# Ranking minibinder variants against ribonuclease VapC

The target is ribonuclease VapC from Thermus.

Target sequence: MTSLDTNVILAALDPKDALHPEAVGLLEACASHVLFLSPPVYAELRAGEGWPLLQAFLQAFAIRLRPEMPLQVWTLAGERFGLYARKRREGGLPRRILADFLIGAHAVYHGLRLATFDPAPYRTAFPELEVVP

Starting minibinder sequence: MSETERVLKRVYLRYFIYGNRAAASGDFEKYKQKIKEFTEKKLREHGIEVEAVIGEDSVVVDIPSLGLINKVEFAGNSFTETERSR

A model of the two together, with the target as the first chain:
């Protein structure tokens, strides 16, 4: 069971994306998986242009919203964001937004692996999370 | 999910991938041919009868054993799926 990050979906649907071949290959490898979006990813997709095509793709590839975000998810996201921010002040880490930590905490809570092309914040803040590729 | 559903997911993925590549490159005839070749090969290697017919602005993929007809339209980069009535 796999949660998909925004950058995987958008790269697969944009032939001009530098990661387009990798995103297509990742989705092909995941075709037999049960596939989910977290609510933060869903919101990011809804904010972009071209929602009708994107919605049709999500339906055709059977990518489902996993909407449940109980307090535990918010608590975990906040705690790991705080830990990351402290490590960042110690040097060497780029600034990250809270949404990344909601995505990571949602995947941990639901027992999902996370598919993303930006694994660094997740590997730093969520060592228990399986991140692919 | 069934093996048939898994195969269809891969076919549907190619409708979107090749449709978007056609739009970005302008090479619509190339990607009509790629949809025909991929769909016929992929479905047939799983024992599923199929015929894909290239039109001026579309590819029609007929899958009789599943009762499905897909129309892939390159203007607007979309497809529709129709079920054969009982």
């Amino acid at each position: 069971m796999t949660s998909l990050d925004t950058n995987v979906i958008l790269a697969a649907l944009d032939p001009k994306d530098a990661l387009h071949p990798e995103a297509v290959g990742l989705l092909e490898a995941c075709a037999s998986h049960v596939l989910f979006l977290s609510p933060p990813v869903y919101a990011e997709l809804r904010a972009g242009e071209g929602w009708p095509l994107l919605q049709a793709f999500l339906q055709a590839f059977a990518i489902r919203l996993r909407p449940e975000m109980p307090l535990q998810v918010w608590t975990l996201a906040g705690e790991r964001f705080g830990l990351y921010a402290r490590k960042r002040r110690e040097g060497g880490l780029p600034r990250r937004i809270l949404a990344d930590f909601l995505i990571g905490a949602h995947a941990v809570y639901h027992g999902l692996r996370l598919a993303t092309f930006d694994p660094a914040p997740y590997r730093t803040a969520f060592p228990e999370l399986e991140v692919v590729p | 999910m069934s093996e048939t559903e898994r195969v269809l997911k891969r076919v549907y993925l190619r409708y979107f991938i090749y449709g978007n590549r056609a739009a970005a490159s302008g090479d619509f005839e190339k990607y009509k041919q790629k949809i025909k070749e991929f769909t016929e090969k992929k479905l047939r290697e799983h024992g599923i009868e199929v015929e894909a017919v290239i039109g001026e602005d579309s590819v029609v993929v007929d899958i009789p054993s599943l009762g499905l007809i897909n129309k892939v339209e390159f203007a607007g980069n979309s497809f529709t799926e129709t079920e054969r009535s009982r």

All structures and outcomes here come from computational prediction, and none has been measured in an experiment.

## Trial 1: I17->V

What happens when I17, on the binder's first helix, becomes valine? The change is predicted to strengthen binding. Isoleucine lies against the target's H20 and V24, while valine, one carbon smaller, touches only V24. A lost contact need not be a penalty: the smaller side chain may simply fit more comfortably against this target helix. V17 joins the baseline, the running best design on which each trial builds.

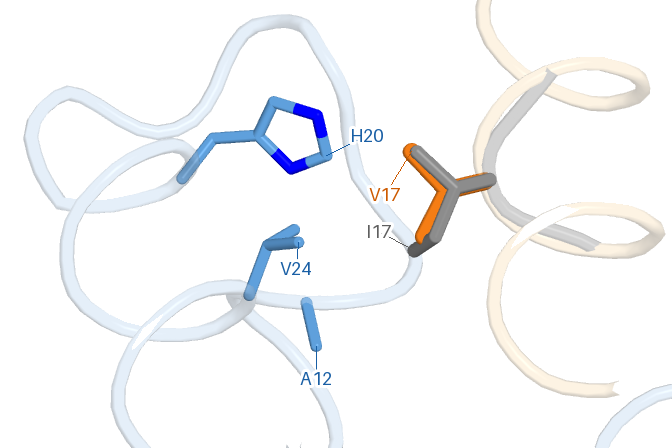
I17->V near target A12, H20 and V24, with the old side chain in gray, the new one in orange and target residues in blue. Each close-up shows one of several predicted models, with close polar atoms joined by dashes; the discussion ignores those that don't recur across predictions.

## Trial 2: F16->M

Can methionine stand in for the binder's F16? The variant ranks far worse. From the first helix, the phenylalanine ring spans a hydrophobic patch formed by target L53, A56, F57 and A60. Methionine reaches only F57. It is also nonpolar, but a thin, flexible chain probably cannot cover the surface that a broad ring does.

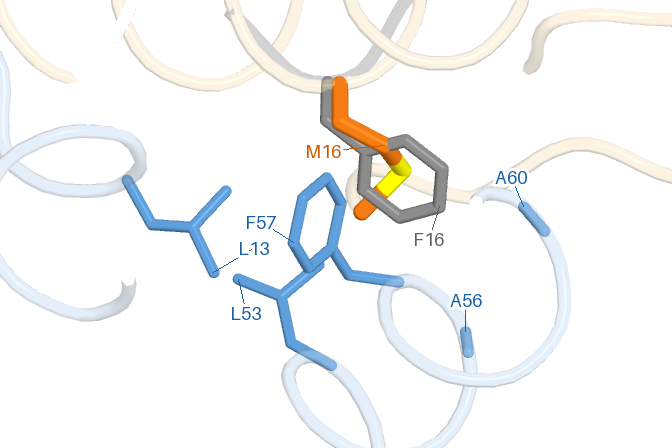
F16->M beside target L53, A56, F57 and A60.

## Trial 3: R21->V

How does the binder fare with valine in place of R21, further along the same helix? Binding is predicted to weaken sharply. Arginine rests on target P15 and hydrogen bonds to target H20, whereas the valine variant cannot be placed reliably on the target. Valine has neither arginine's reach nor its polar tip, and either loss could be responsible.

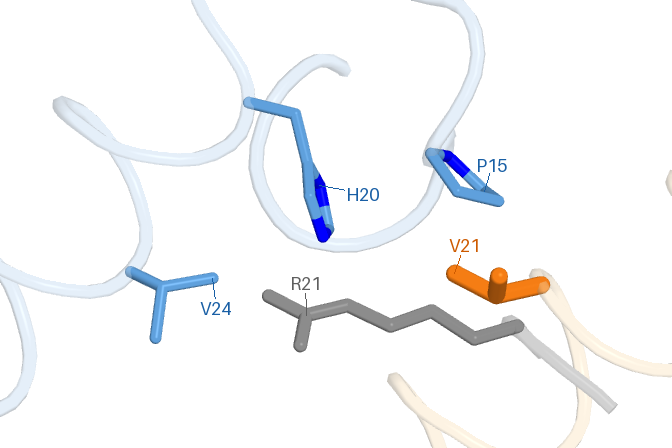
R21->V with target P15, H20 and V24.

## Trial 4: K9->A

What does alanine do in place of K9 on the binder's first helix? The predicted effect is strongly negative. Lysine lies along target A31, F61 and A62, and its amino group hydrogen bonds to the backbone of target A31, H33 and F61. With alanine, the modelled complex is too uncertain to interpret. Lysine plausibly acts as an anchor where the target's helices give way to loops.

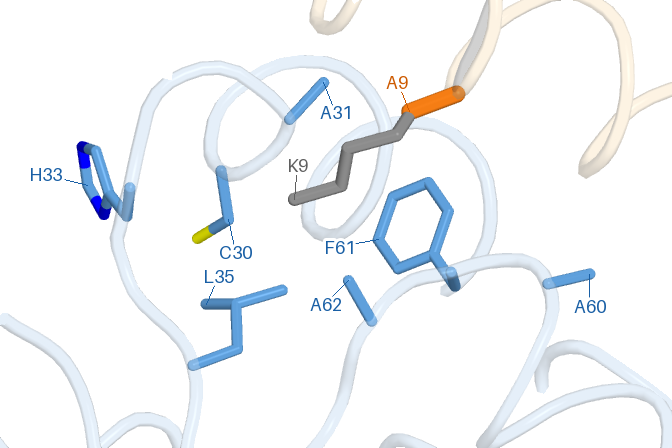
K9->A, overlaid on the baseline's pose, with target A31, H33, F61 and A62.

## Trial 5: R6->V

What if R6, early in the binder's first helix, becomes valine? This variant ranks better. Arginine touches only target S32, while valine sits against both A31 and S32. A helical turn away, binder R10 gains a hydrogen bond to the backbone of target E28. A compact side chain may let this end of the helix settle against the small target residues facing it. V6 is carried forward with V17.

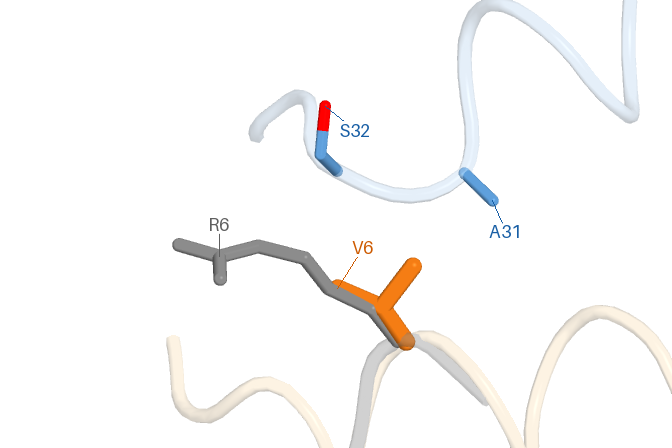
R6->V next to target A31 and S32.

## Trial 6: F16->N

How does asparagine compare with the binder's F16? It is predicted to be highly deleterious. Of the target patch under the ring, only F57 remains in contact. Binder R10 also loses its bond to the backbone of target E28, and binder F79 shifts from target A60 to L53. A small polar amide seems poorly matched to this nonpolar surface.

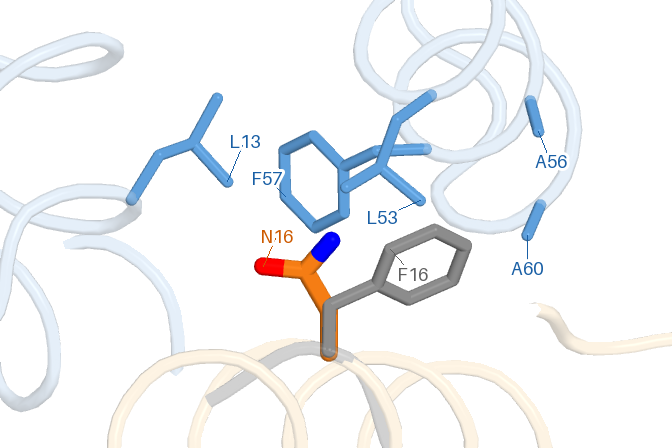
F16->N facing target L53, A56, F57 and A60.

## Trial 7: K9->M

Can methionine take over from the binder's K9? The design ranks far worse, and no dependable bound arrangement emerges. Methionine resembles the nonpolar stem that lysine lays against target A31, F61 and A62, but it cannot donate hydrogen bonds to the target backbone. Together with the alanine result, this suggests that length is insufficient without the charged tip.

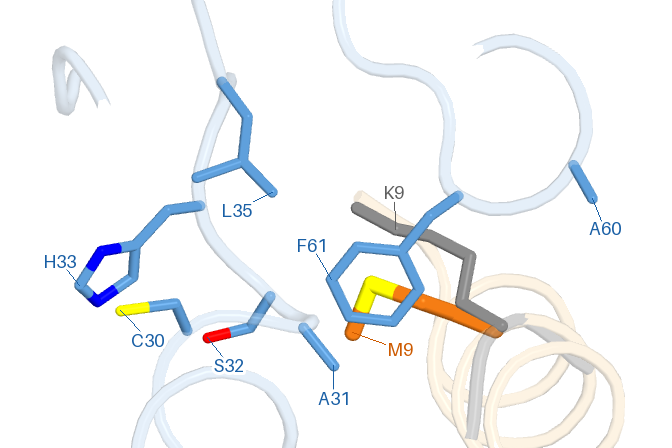
K9->M, superimposed on the baseline's pose, with target A31, H33 and F61.

## Trial 8: R10->Y

What comes of replacing the binder's R10 with tyrosine? The change is predicted to be neutral. Arginine hydrogen bonds to the backbone of target E28 and touches target A31. Tyrosine gives up the bond but leans on both residues, so the added packing may offset the loss. The baseline keeps R10.

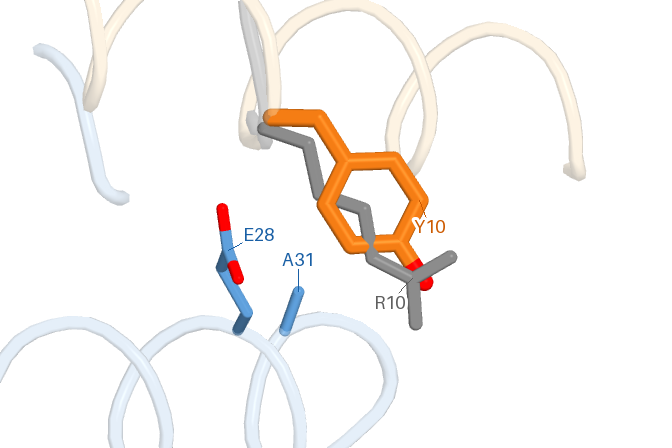
R10->Y alongside target E28 and A31.

## Trial 9: E81->Y

Does it matter if E81, on the binder's fourth strand, becomes tyrosine? The predicted effect is positive. Glutamate has no consistent contact with the target, and tyrosine only grazes target A60. Elsewhere, binder N20 gains packing against target L13, and binder F79 moves from target A60 to L53.

The contacts do not clearly explain the gain, especially as the same F79 shift accompanies F16->N. A small adjustment in how the binder sits is one possibility. Y81 enters the baseline alongside V6 and V17.

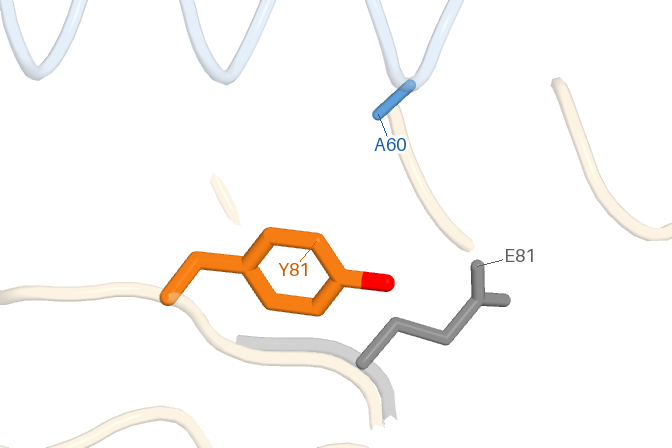
E81->Y near target A60, with the previous binder overlaid on the new pose.

## Trial 10: N20->M

What happens when N20 on the binder's first helix becomes methionine? The variant ranks about the same. Asparagine hydrogen bonds to the backbone of target L13 and rests against target L13 and P15. Methionine keeps the packing without the bond, which suggests that the bond is dispensable or that nonpolar contact can replace it. N20 stays.

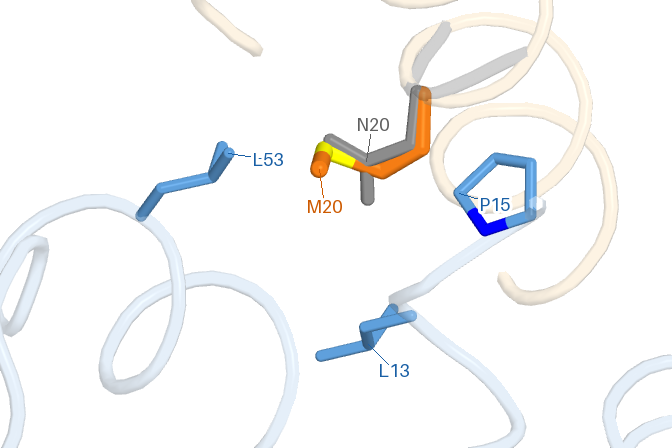
N20->M with target L13, P15 and L53.

## Trial 11: F16->I

Can isoleucine fill the place of the binder's F16? It is predicted to weaken binding greatly. Isoleucine keeps target F57 but misses L53, A56 and A60. The losses spread along the binder: M1 leaves target S32, K9 loses its bond to the backbone of target H33, and N20 stops packing against target L13. As with methionine, being hydrophobic appears insufficient without the ring's size and shape.

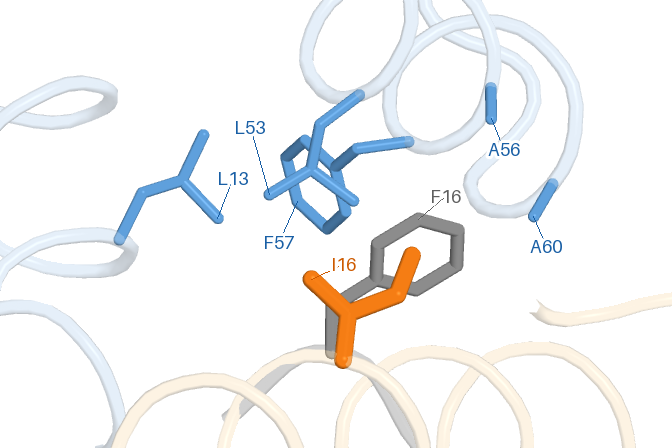
F16->I among target L13, L53, A56, F57 and A60.

## Trial 12: N20->W

What does tryptophan do in place of the binder's N20? The predicted effect is neutral. The hydrogen bond to the backbone of target L13 disappears, while the large ring touches target A12 and F57 as well as L13 and P15. Wider contact does not by itself raise a design's rank, and the baseline is unchanged.

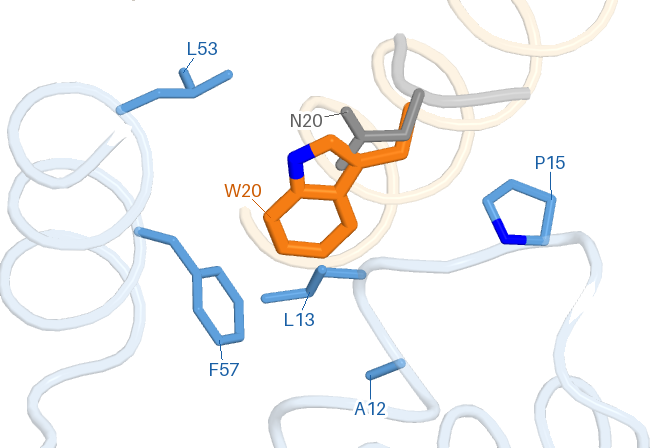
N20->W beside target A12, L13, P15 and F57.

## Trial 13: Y12->Q

How does glutamine serve in place of Y12 on the binder's first helix? The change is predicted to be harmful. Both side chains touch target A60, but with glutamine, binder K9 loses its hydrogen bond to the backbone of target H33. The rigid tyrosine ring may cover A60 better or help hold the nearby lysine in position. Y12 is retained.

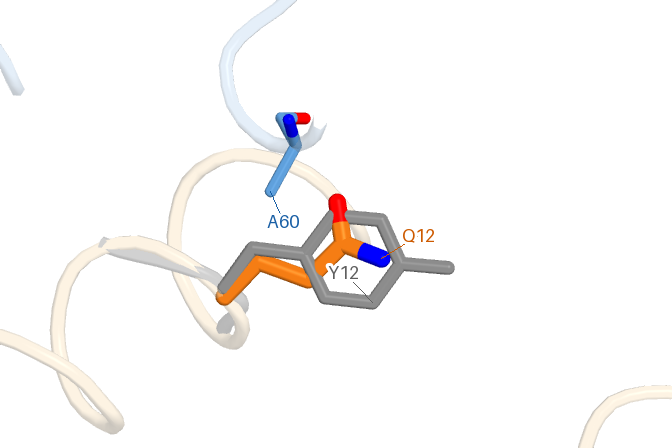
Y12->Q next to target A60.

## Trial 14: K9->R

Can arginine substitute for the binder's K9? The swap is predicted to be harmless, ranking about level with the baseline. Arginine preserves the hydrogen bonds to the backbone of target A31 and H33 and the packing against A31 and F61. It loses the bond to target F61 and the contact with A62. Set beside alanine and methionine, it points to a need for a long, positively charged hydrogen bond donor. The baseline keeps lysine.

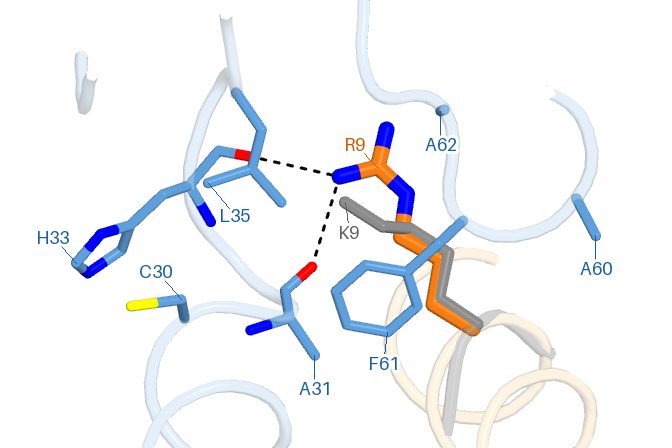
K9->R with target A31, H33, F61 and A62.

## Trial 15: N20->S

What if the binder's N20 becomes serine? The ranking is essentially unchanged. Like asparagine, serine hydrogen bonds to the backbone of target L13 and touches target L13 and P15. Since serine, methionine and tryptophan all fare alike, this position seems tolerant of both size and polarity. Asparagine remains in place.

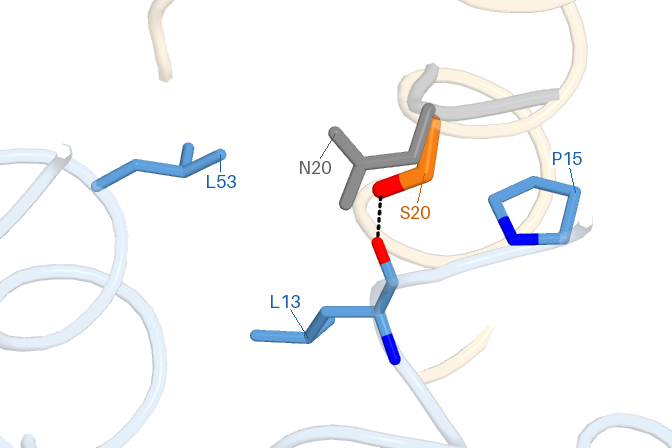
N20->S near target L13, P15 and L53.

## Trial 16: F16->D

How does the design respond to aspartate in place of the binder's F16? The predicted effect is severely negative. Where phenylalanine covers target L53, A56, F57 and A60, the aspartate variant yields no trustworthy placement at all. The likely reason is that it both removes the ring and brings a charge, which prefers water, to a hydrophobic patch.

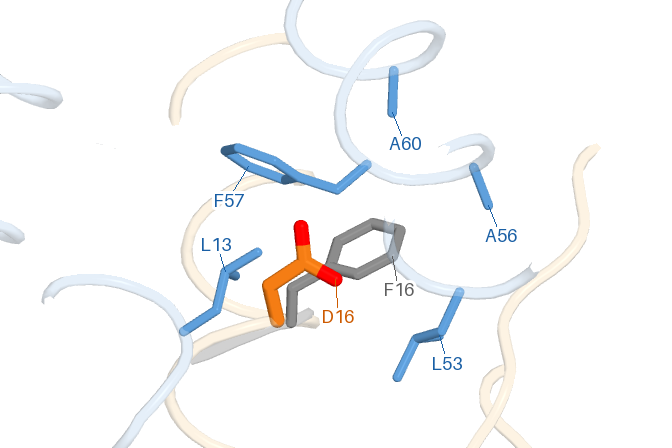
F16->D, overlaid on the baseline's pose, with target L53, A56, F57 and A60.

## Trial 17: F38->Y

What follows when F38, on the binder's second helix, becomes tyrosine? The change is predicted to be neutral. Either ring only brushes target E28, so the added hydroxyl probably has little to gain or disturb at the edge of the interface. F38 is kept.

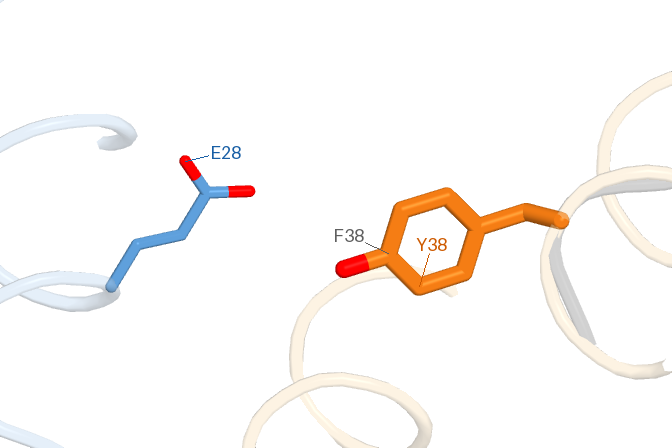
F38->Y beside target E28.

## Trial 18: V17->L

How does leucine compare with the binder's V17? It ranks worse. Both residues contact target V24, but with leucine, binder N20 no longer rests against target L13. Valine thus outranks both isoleucine and leucine, suggesting a tight space in which an extra carbon nudges the helix out of its preferred position. V17 stays.

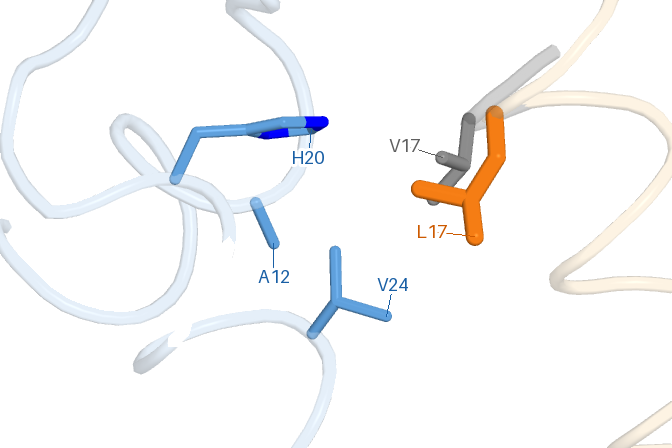
V17->L with target A12, H20 and V24.

## The best design and what the target wants

The best design of the series carries R6->V + I17->V + E81->Y and ranks far better than the start, with a confidently predicted interface.

Final sequence: MSETEVVLKRVYLRYFVYGNRAAASGDFEKYKQKIKEFTEKKLREHGIEVEAVIGEDSVVVDIPSLGLINKVEFAGNSFTYTERSR

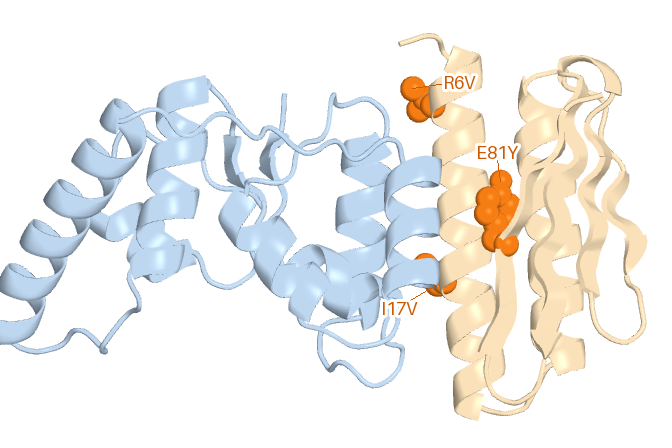
The whole final complex, with the target in pale blue, the binder in pale orange and the side chains that differ from the start as orange spheres.

The predictions favor an interface carried by the binder's first helix, with F16, K9 and R21 the most sensitive of the positions tested. Position 16 calls for phenylalanine's broad ring over target L53, A56, F57 and A60. Position 9 calls for lysine or arginine to reach the target backbone around A31 and H33. Arginine is strongly preferred at position 21, by target P15 and H20, and tyrosine is preferred at position 12, by target A60, though each is compared with only one alternative.

Compact valines are favored at binder position 6, against target A31 and S32, and at position 17, against target V24. Tyrosine is favored over glutamate at binder position 81, for reasons that remain unclear. Binder positions 10, 20 and 38 accept the substitutions tried without clear gain or loss. Binder L13 nestles against target L27, E28, F57 and F61, and binder R14 forms a salt bridge with target E28, but no trial tests their importance.

The predictions argue against replacing the ring at binder position 16 with an aliphatic, polar or charged side chain, putting nonpolar residues in place of K9 or R21, trading Y12 for glutamine, or going larger than valine at position 17.